Interviewer: How does a binder grip a surface of strands and loops where greasy side chains lie among charged ones? That is the problem posed by this site on a bacterial putative gamma-glutamylcyclotransferase. The binder is a nanobody, and numbering runs sequentially along each chain.

Target: MELLFVYGTLQDPAVQQRLIGRIVTGTPDTLEGFFKSSMSMSEGIYPLVIPRHGHEVNGLVLEITLEELLAMDVYETSAYRRVRVPLRSGRETWVYA

Starting design: QVQLVESGGGLVQAGGSLRLSCAASGSNVGNALAGWYRQAPGKQRELVAAILRDVVLFYADSVKGRFTLSRDNAKNTVYLQMNSLKPEDTAVYYCNVNLRGDYWGQGTQVTVSS

Designer: It has to cover the nonpolar groups while giving the polar ones suitable partners. All structures and outcomes here are computed, with no experimental check. Each mutant is compared with the reference, the best design so far.

Interviewer: Briefly: N96D and binding?

Designer: Predicted to impair it greatly. The binder's Asn96, in CDR3, only grazes target His53, yet with aspartate no reliable complex emerges. The size hardly changes, so the new charge may be the trouble.

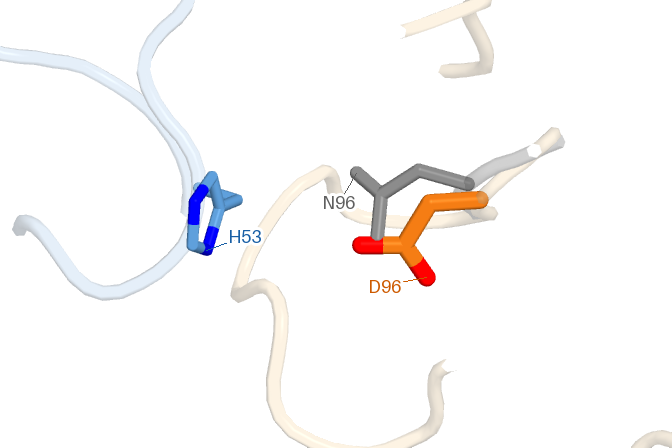
N96D overlaid on the reference pose near target His53, with the old side chain gray, the new one orange and target residues blue. In every panel, a dashed line is a polar contact in that particular model; the text goes by what most predictions agree on, which may be fewer bonds.

Interviewer: Is G101F deleterious to binding?

Designer: Yes, severely, in the prediction. Gly101 of CDR3 just brushes target Glu32, and the mutant has no dependable pose. The loop may need glycine's flexibility or lack room for a ring.

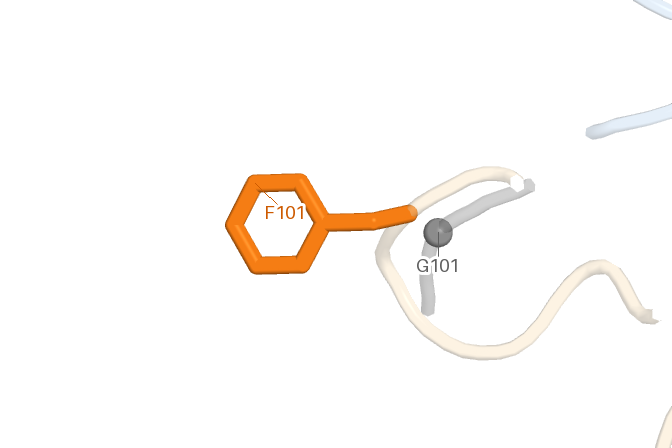
G101F, with no target residue near enough to draw.

Interviewer: Could you help me understand how N98R affects recognition of the target?

Designer: Predicted recognition suffers badly. Asn98 of CDR3 rests against target Glu32 and Gly33. Arginine might seem a natural partner for that glutamate, but the docking becomes uncertain, perhaps because it is too long for the space.

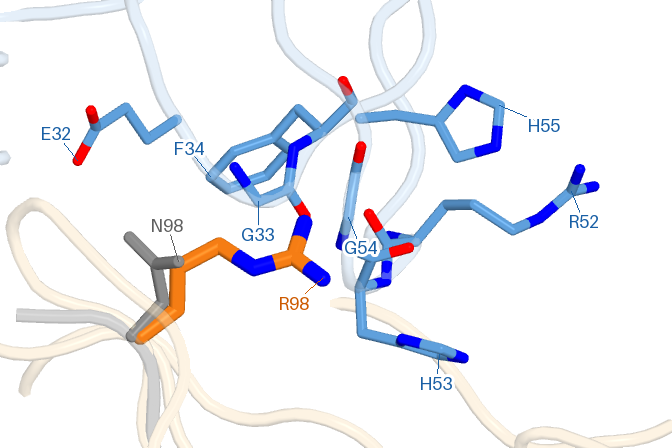
N98R overlaid on the reference pose, with target Glu32, Gly33, Phe34 and Arg52 through His55.

Interviewer: Is this binder improved by L33Y?

Designer: It appears not; modelled binding is far worse. Leu33 in CDR1 nestles against target Gly33, Phe34 and Pro51, while tyrosine yields no trustworthy pose. I infer that this nonpolar patch is particular about shape.

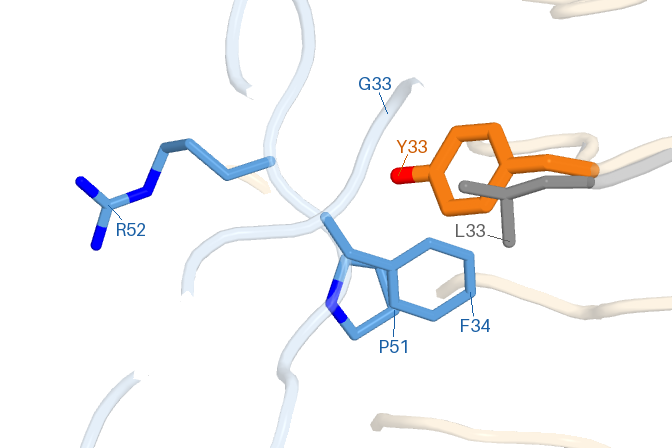
L33Y overlaid on the reference pose, with target Gly33, Phe34, Pro51 and Arg52.

Interviewer: Is L99N harmful or helpful?

Designer: Neither, the prediction suggests. Leu99 in CDR3 lies against target Pro86, and asparagine makes no lasting contact, so that touch seems dispensable. The starting design remains the reference.

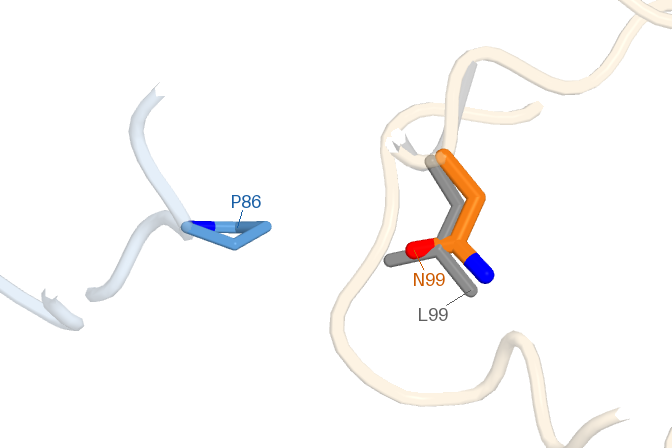
L99N beside target Pro86.

Interviewer: Briefly: L33I with L52Y?

Designer: A large predicted loss. Leu33 covers the target's Phe34 patch, and Leu52 in CDR2 covers target Val83 and Val85. The mutant cannot be placed with confidence. Either altered branching or added bulk could spoil the fit.

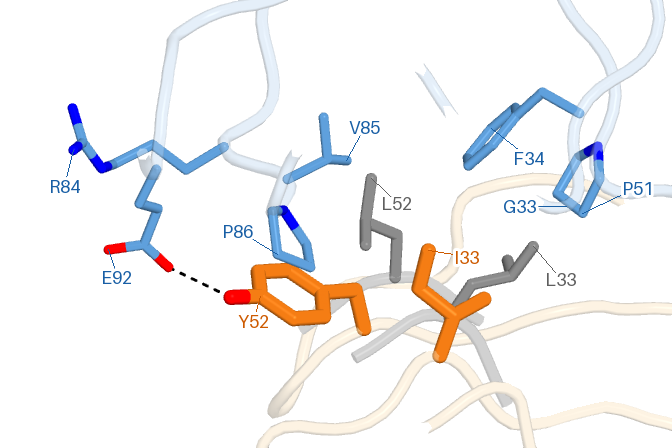
L33I and L52Y, with target residues including Phe34, Pro51, Val85 and Pro86.

Interviewer: Is R100Y deleterious to binding?

Designer: No; it is predicted to be advantageous, and becomes the reference. Tyrosine at this CDR3 position lies against target Gly90, as arginine did, and the binder's Asp102 gains a hydrogen bond to the backbone of target Gly54. A flat ring suits the exposed backbone of a glycine and may help settle the loop.

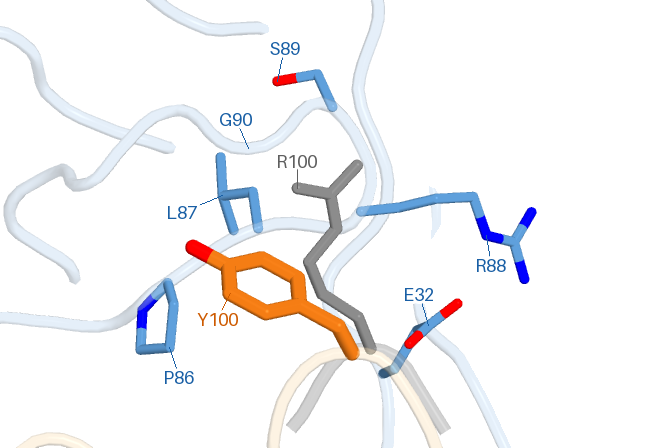
R100Y, with target Glu32 and Pro86 through Gly90.

Interviewer: How does D102H affect recognition?

Designer: It suffers greatly in the model. Asp102 of CDR3 supplies that new bond to target Gly54, and with histidine there is no credible pose. A carboxylate readily accepts a hydrogen bond from backbone, a job the bulkier ring may be unable to do here.

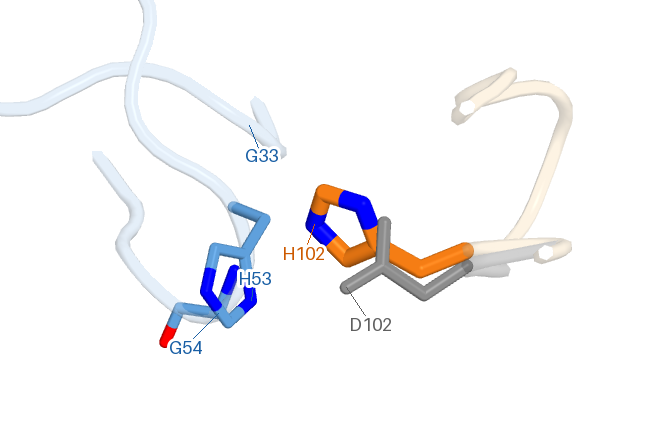
D102H overlaid on the reference pose, with target Gly33, His53 and Gly54.

Interviewer: Is the binder improved by L57A?

Designer: Apparently not; predicted binding worsens sharply. Leu57 in CDR2 presses on target Phe34 and Pro51, and alanine leaves the docking unresolved. A methyl group probably cannot fill the space that leucine does.

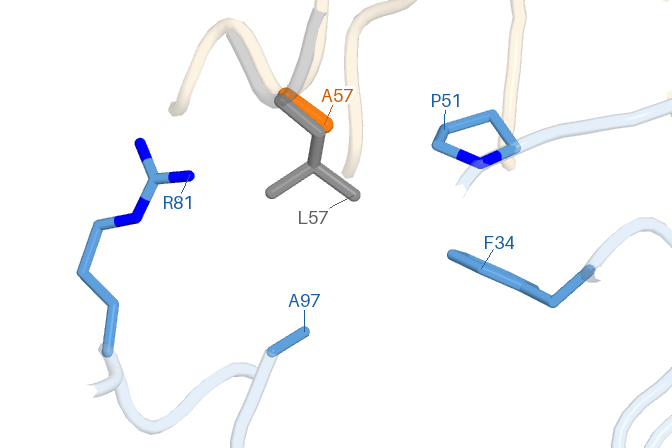
L57A overlaid on the reference pose, with target Phe34, Pro51, Arg81 and Ala97.

Interviewer: Is V56S harmful or helpful?

Designer: Harmful, by the prediction. Serine keeps the backbone hydrogen bond that Val56 of CDR2 makes to target Arg81. Further away, though, the binder's Asn98 loses target Glu32, and its Asp102 loses the bond to Gly54. Valine may hold CDR2 in a shape that seats the whole binder.

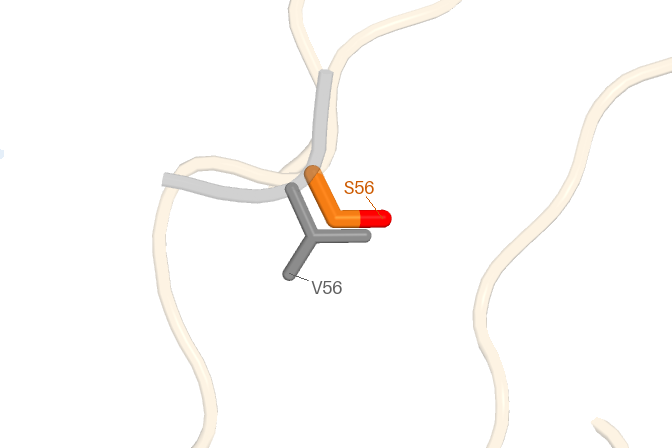
V56S, with no target residue near enough to draw.

Interviewer: Briefly: F58L?

Designer: Essentially no predicted effect. Phe58 in CDR2 leans on target Pro51, whereas leucine hardly reaches it. The ring seems to be optional, but the reference keeps it.

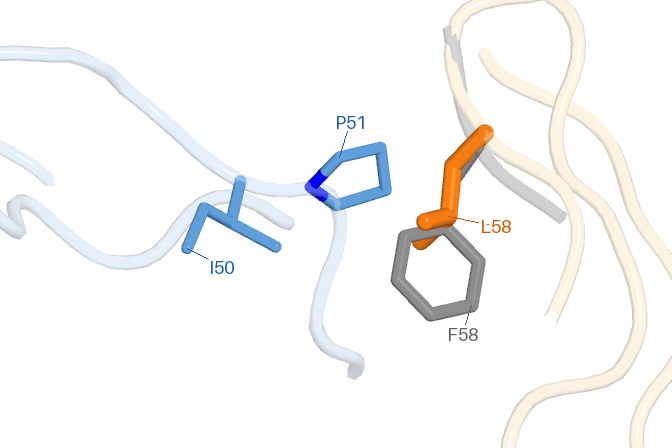
F58L beside target Ile50 and Pro51.

Interviewer: Is N31D with L52I deleterious?

Designer: Yes, it is predicted to weaken binding. Asn31 in CDR1 skims target Pro86 and Glu92, and aspartate puts a negative charge near that glutamate. Ile52 still covers target Val83 and Val85, as leucine did. Repulsion is a plausible cause, though the two mutations are not separated.

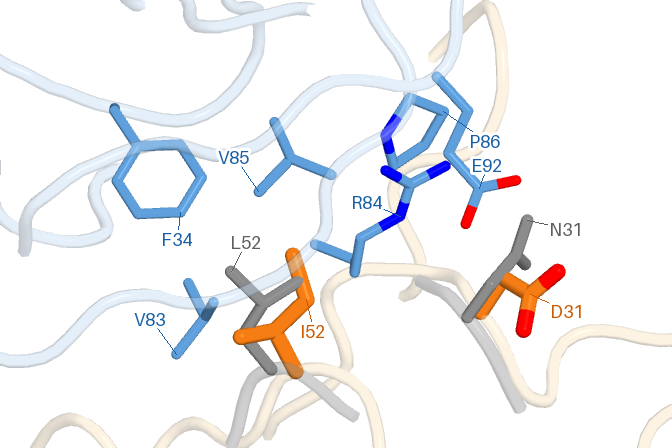
N31D and L52I, with target Phe34, Val83 through Pro86, and Glu92.

Interviewer: Help me understand what L52E with F58G does to recognition.

Designer: It is expected to suffer badly. The binder's Leu52 and Phe58 sit on the target's two valines and Pro51 respectively, and without them no convincing complex forms. A charge against valines would be costly, and glycine could loosen CDR2; either or both may be responsible.

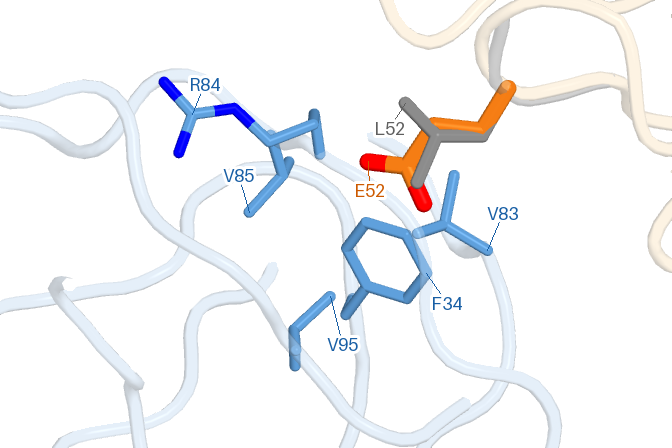
L52E overlaid on the reference pose, with target Phe34, Val83, Arg84, Val85 and Val95.

Interviewer: Is the binder improved by L52H?

Designer: It appears not; computed binding is much worse, with no settled pose. This mutation stands alone, so position 52 itself matters. Target Val83 and Val85 offer a polar ring no side-chain hydrogen bonds, and probably prefer an aliphatic partner.

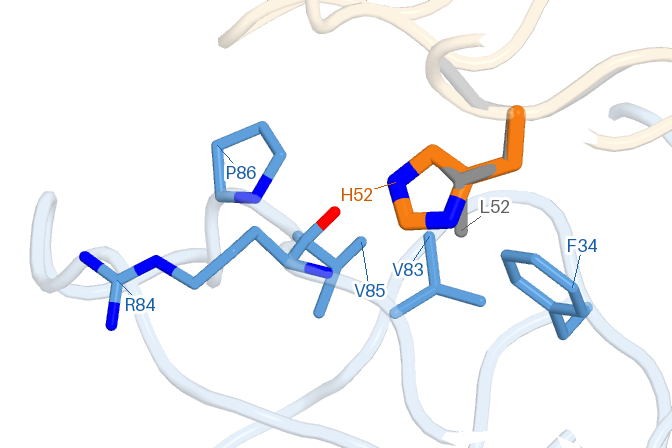
L52H overlaid on the reference pose, with target Phe34 and Val83 through Pro86.

Interviewer: Is L33V with L99I harmful or helpful?

Designer: Very harmful, the model suggests, and the pose is uncertain. In the reference, Leu33 covers target Gly33, Phe34 and Pro51, while Leu99 now only grazes Pro86. I suspect valine is too short for the patch, but cannot clear the isoleucine.

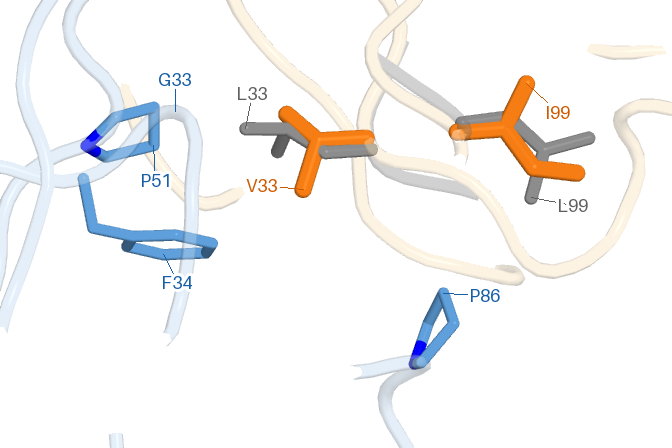
L33V and L99I, with target Gly33, Phe34, Pro51 and Pro86.

Interviewer: Briefly: F58L with L99I?

Designer: Predicted to impair binding. Leu58 only brushes target Ile50 and Pro51, and Ile99 loses leucine's light touch on Pro86, although the binder's Gly101 gains a backbone hydrogen bond to target Glu32. F58L alone is neutral, which points to L99I or the combination. Since asparagine is tolerated at 99 in the starting design, isoleucine's branching may matter more than the lost contact.

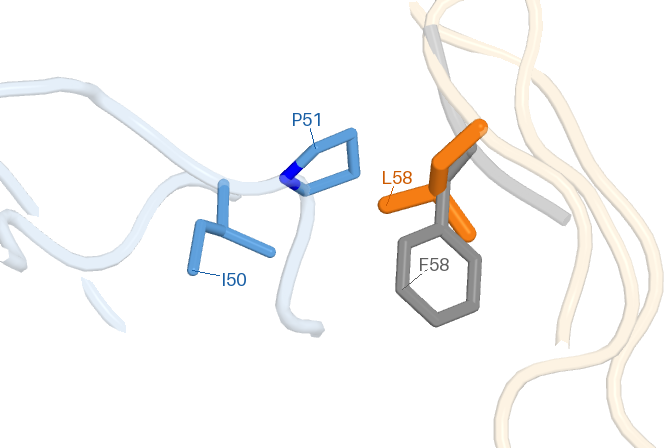
F58L beside target Ile50 and Pro51.

Interviewer: Is L57I with D102G deleterious?

Designer: Yes, strongly so in the prediction, which finds no reliable docking. Isoleucine reshapes the side chain that meets target Phe34 and Pro51, and glycine removes the carboxylate at the contact with target Gly54. Both positions are sensitive alone, so I cannot divide the blame.

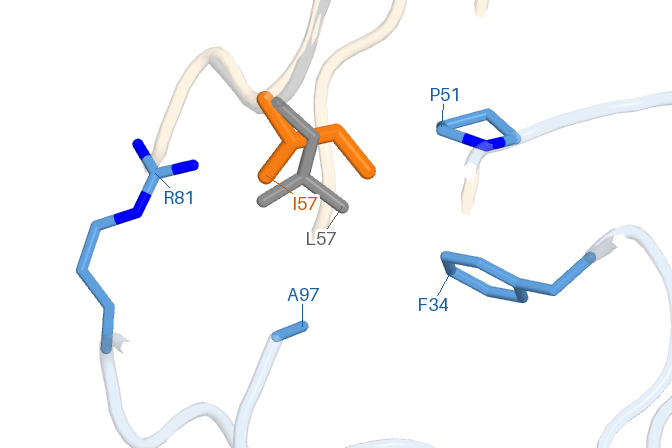
L57I overlaid on the reference pose, with target Phe34, Pro51, Arg81 and Ala97.

Interviewer: What do A32S and D102E together do to recognition?

Designer: Predicted recognition improves, and this becomes the reference. Position 32 in CDR1 has no steady target contact before or after. Glu102 keeps the bond to target Gly54 and also lies against His53. Elsewhere, the binder's Asn31 settles onto target Pro86, Asn98 onto Gly33, and the Gly101 backbone bonds to Glu32. Glutamate's extra reach may explain it, but serine could contribute indirectly.

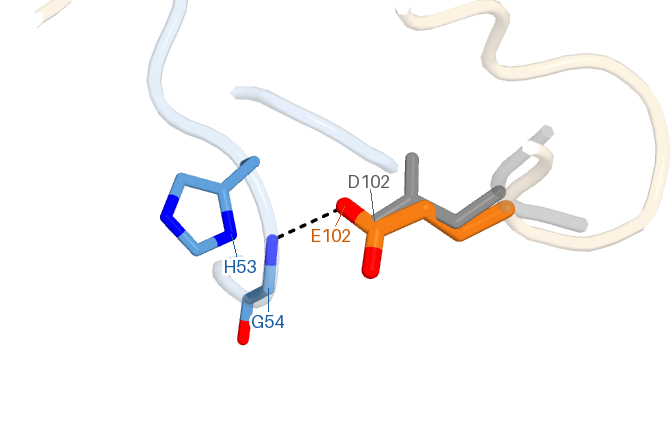
D102E beside target His53 and Gly54.

Interviewer: Is the binder improved by V56P with F58N?

Designer: It appears not; predicted binding worsens. Pro56 retains the backbone bond to target Arg81, and Asn58 lies on target Pro51 as phenylalanine did, so these contacts do not explain the loss. The reference stands.

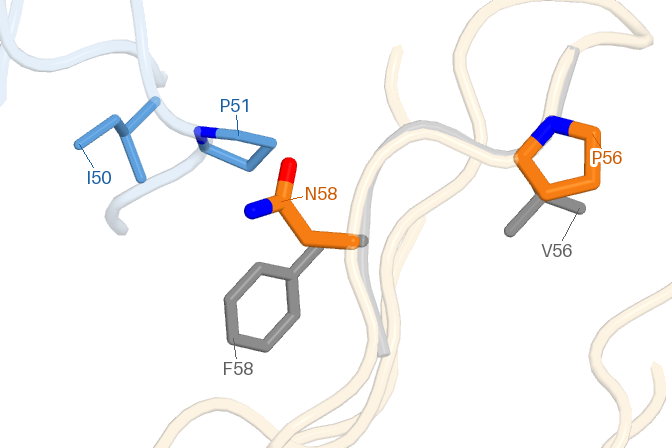
V56P and F58N, with target Ile50 and Pro51.

Interviewer: Which design is best overall?

Designer: The one carrying A32S, R100Y and D102E. It is predicted to bind far better than the start, though its modelled interface is only moderately certain.

Final design: QVQLVESGGGLVQAGGSLRLSCAASGSNVGNSLAGWYRQAPGKQRELVAAILRDVVLFYADSVKGRFTLSRDNAKNTVYLQMNSLKPEDTAVYYCNVNLYGEYWGQGTQVTVSS

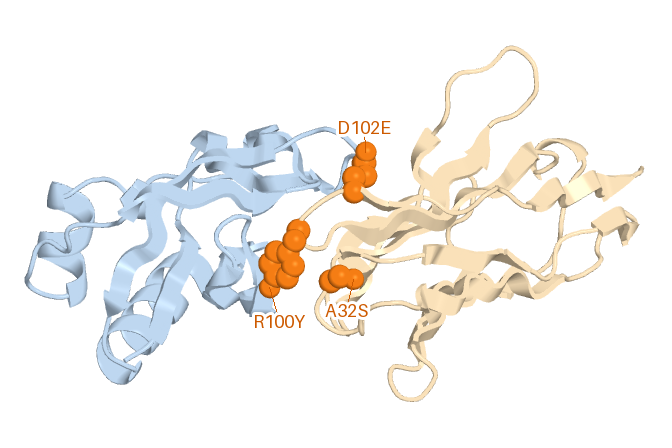
The final complex, with the target pale blue, the binder pale orange and side chains that differ from the start as orange spheres.

Interviewer: So what does this target want from a binder?

Designer: The predictions favor a closely fitted aliphatic core: binder Leu33 and Leu57 on target Phe34 and Pro51, and Leu52 on Val83 and Val85. In CDR3 they favor tyrosine at 100 against target Pro86 and Gly90, glycine at 101, and an acid at 102 for the Gly54 backbone, with glutamate in the best design.

The binder's Arg53 also forms a salt bridge with target Glu92, while framework Tyr37 and Trp104 meet target His53, though none of those three is varied here. Positions 58 and 99 allow some substitution, but valine is best kept at 56.

The predictions argue against resizing the core leucines, polar groups at 52, bulk at 98 or 101, histidine at 102, and a negative charge at 96 or, less certainly, at 31 beside target Glu92.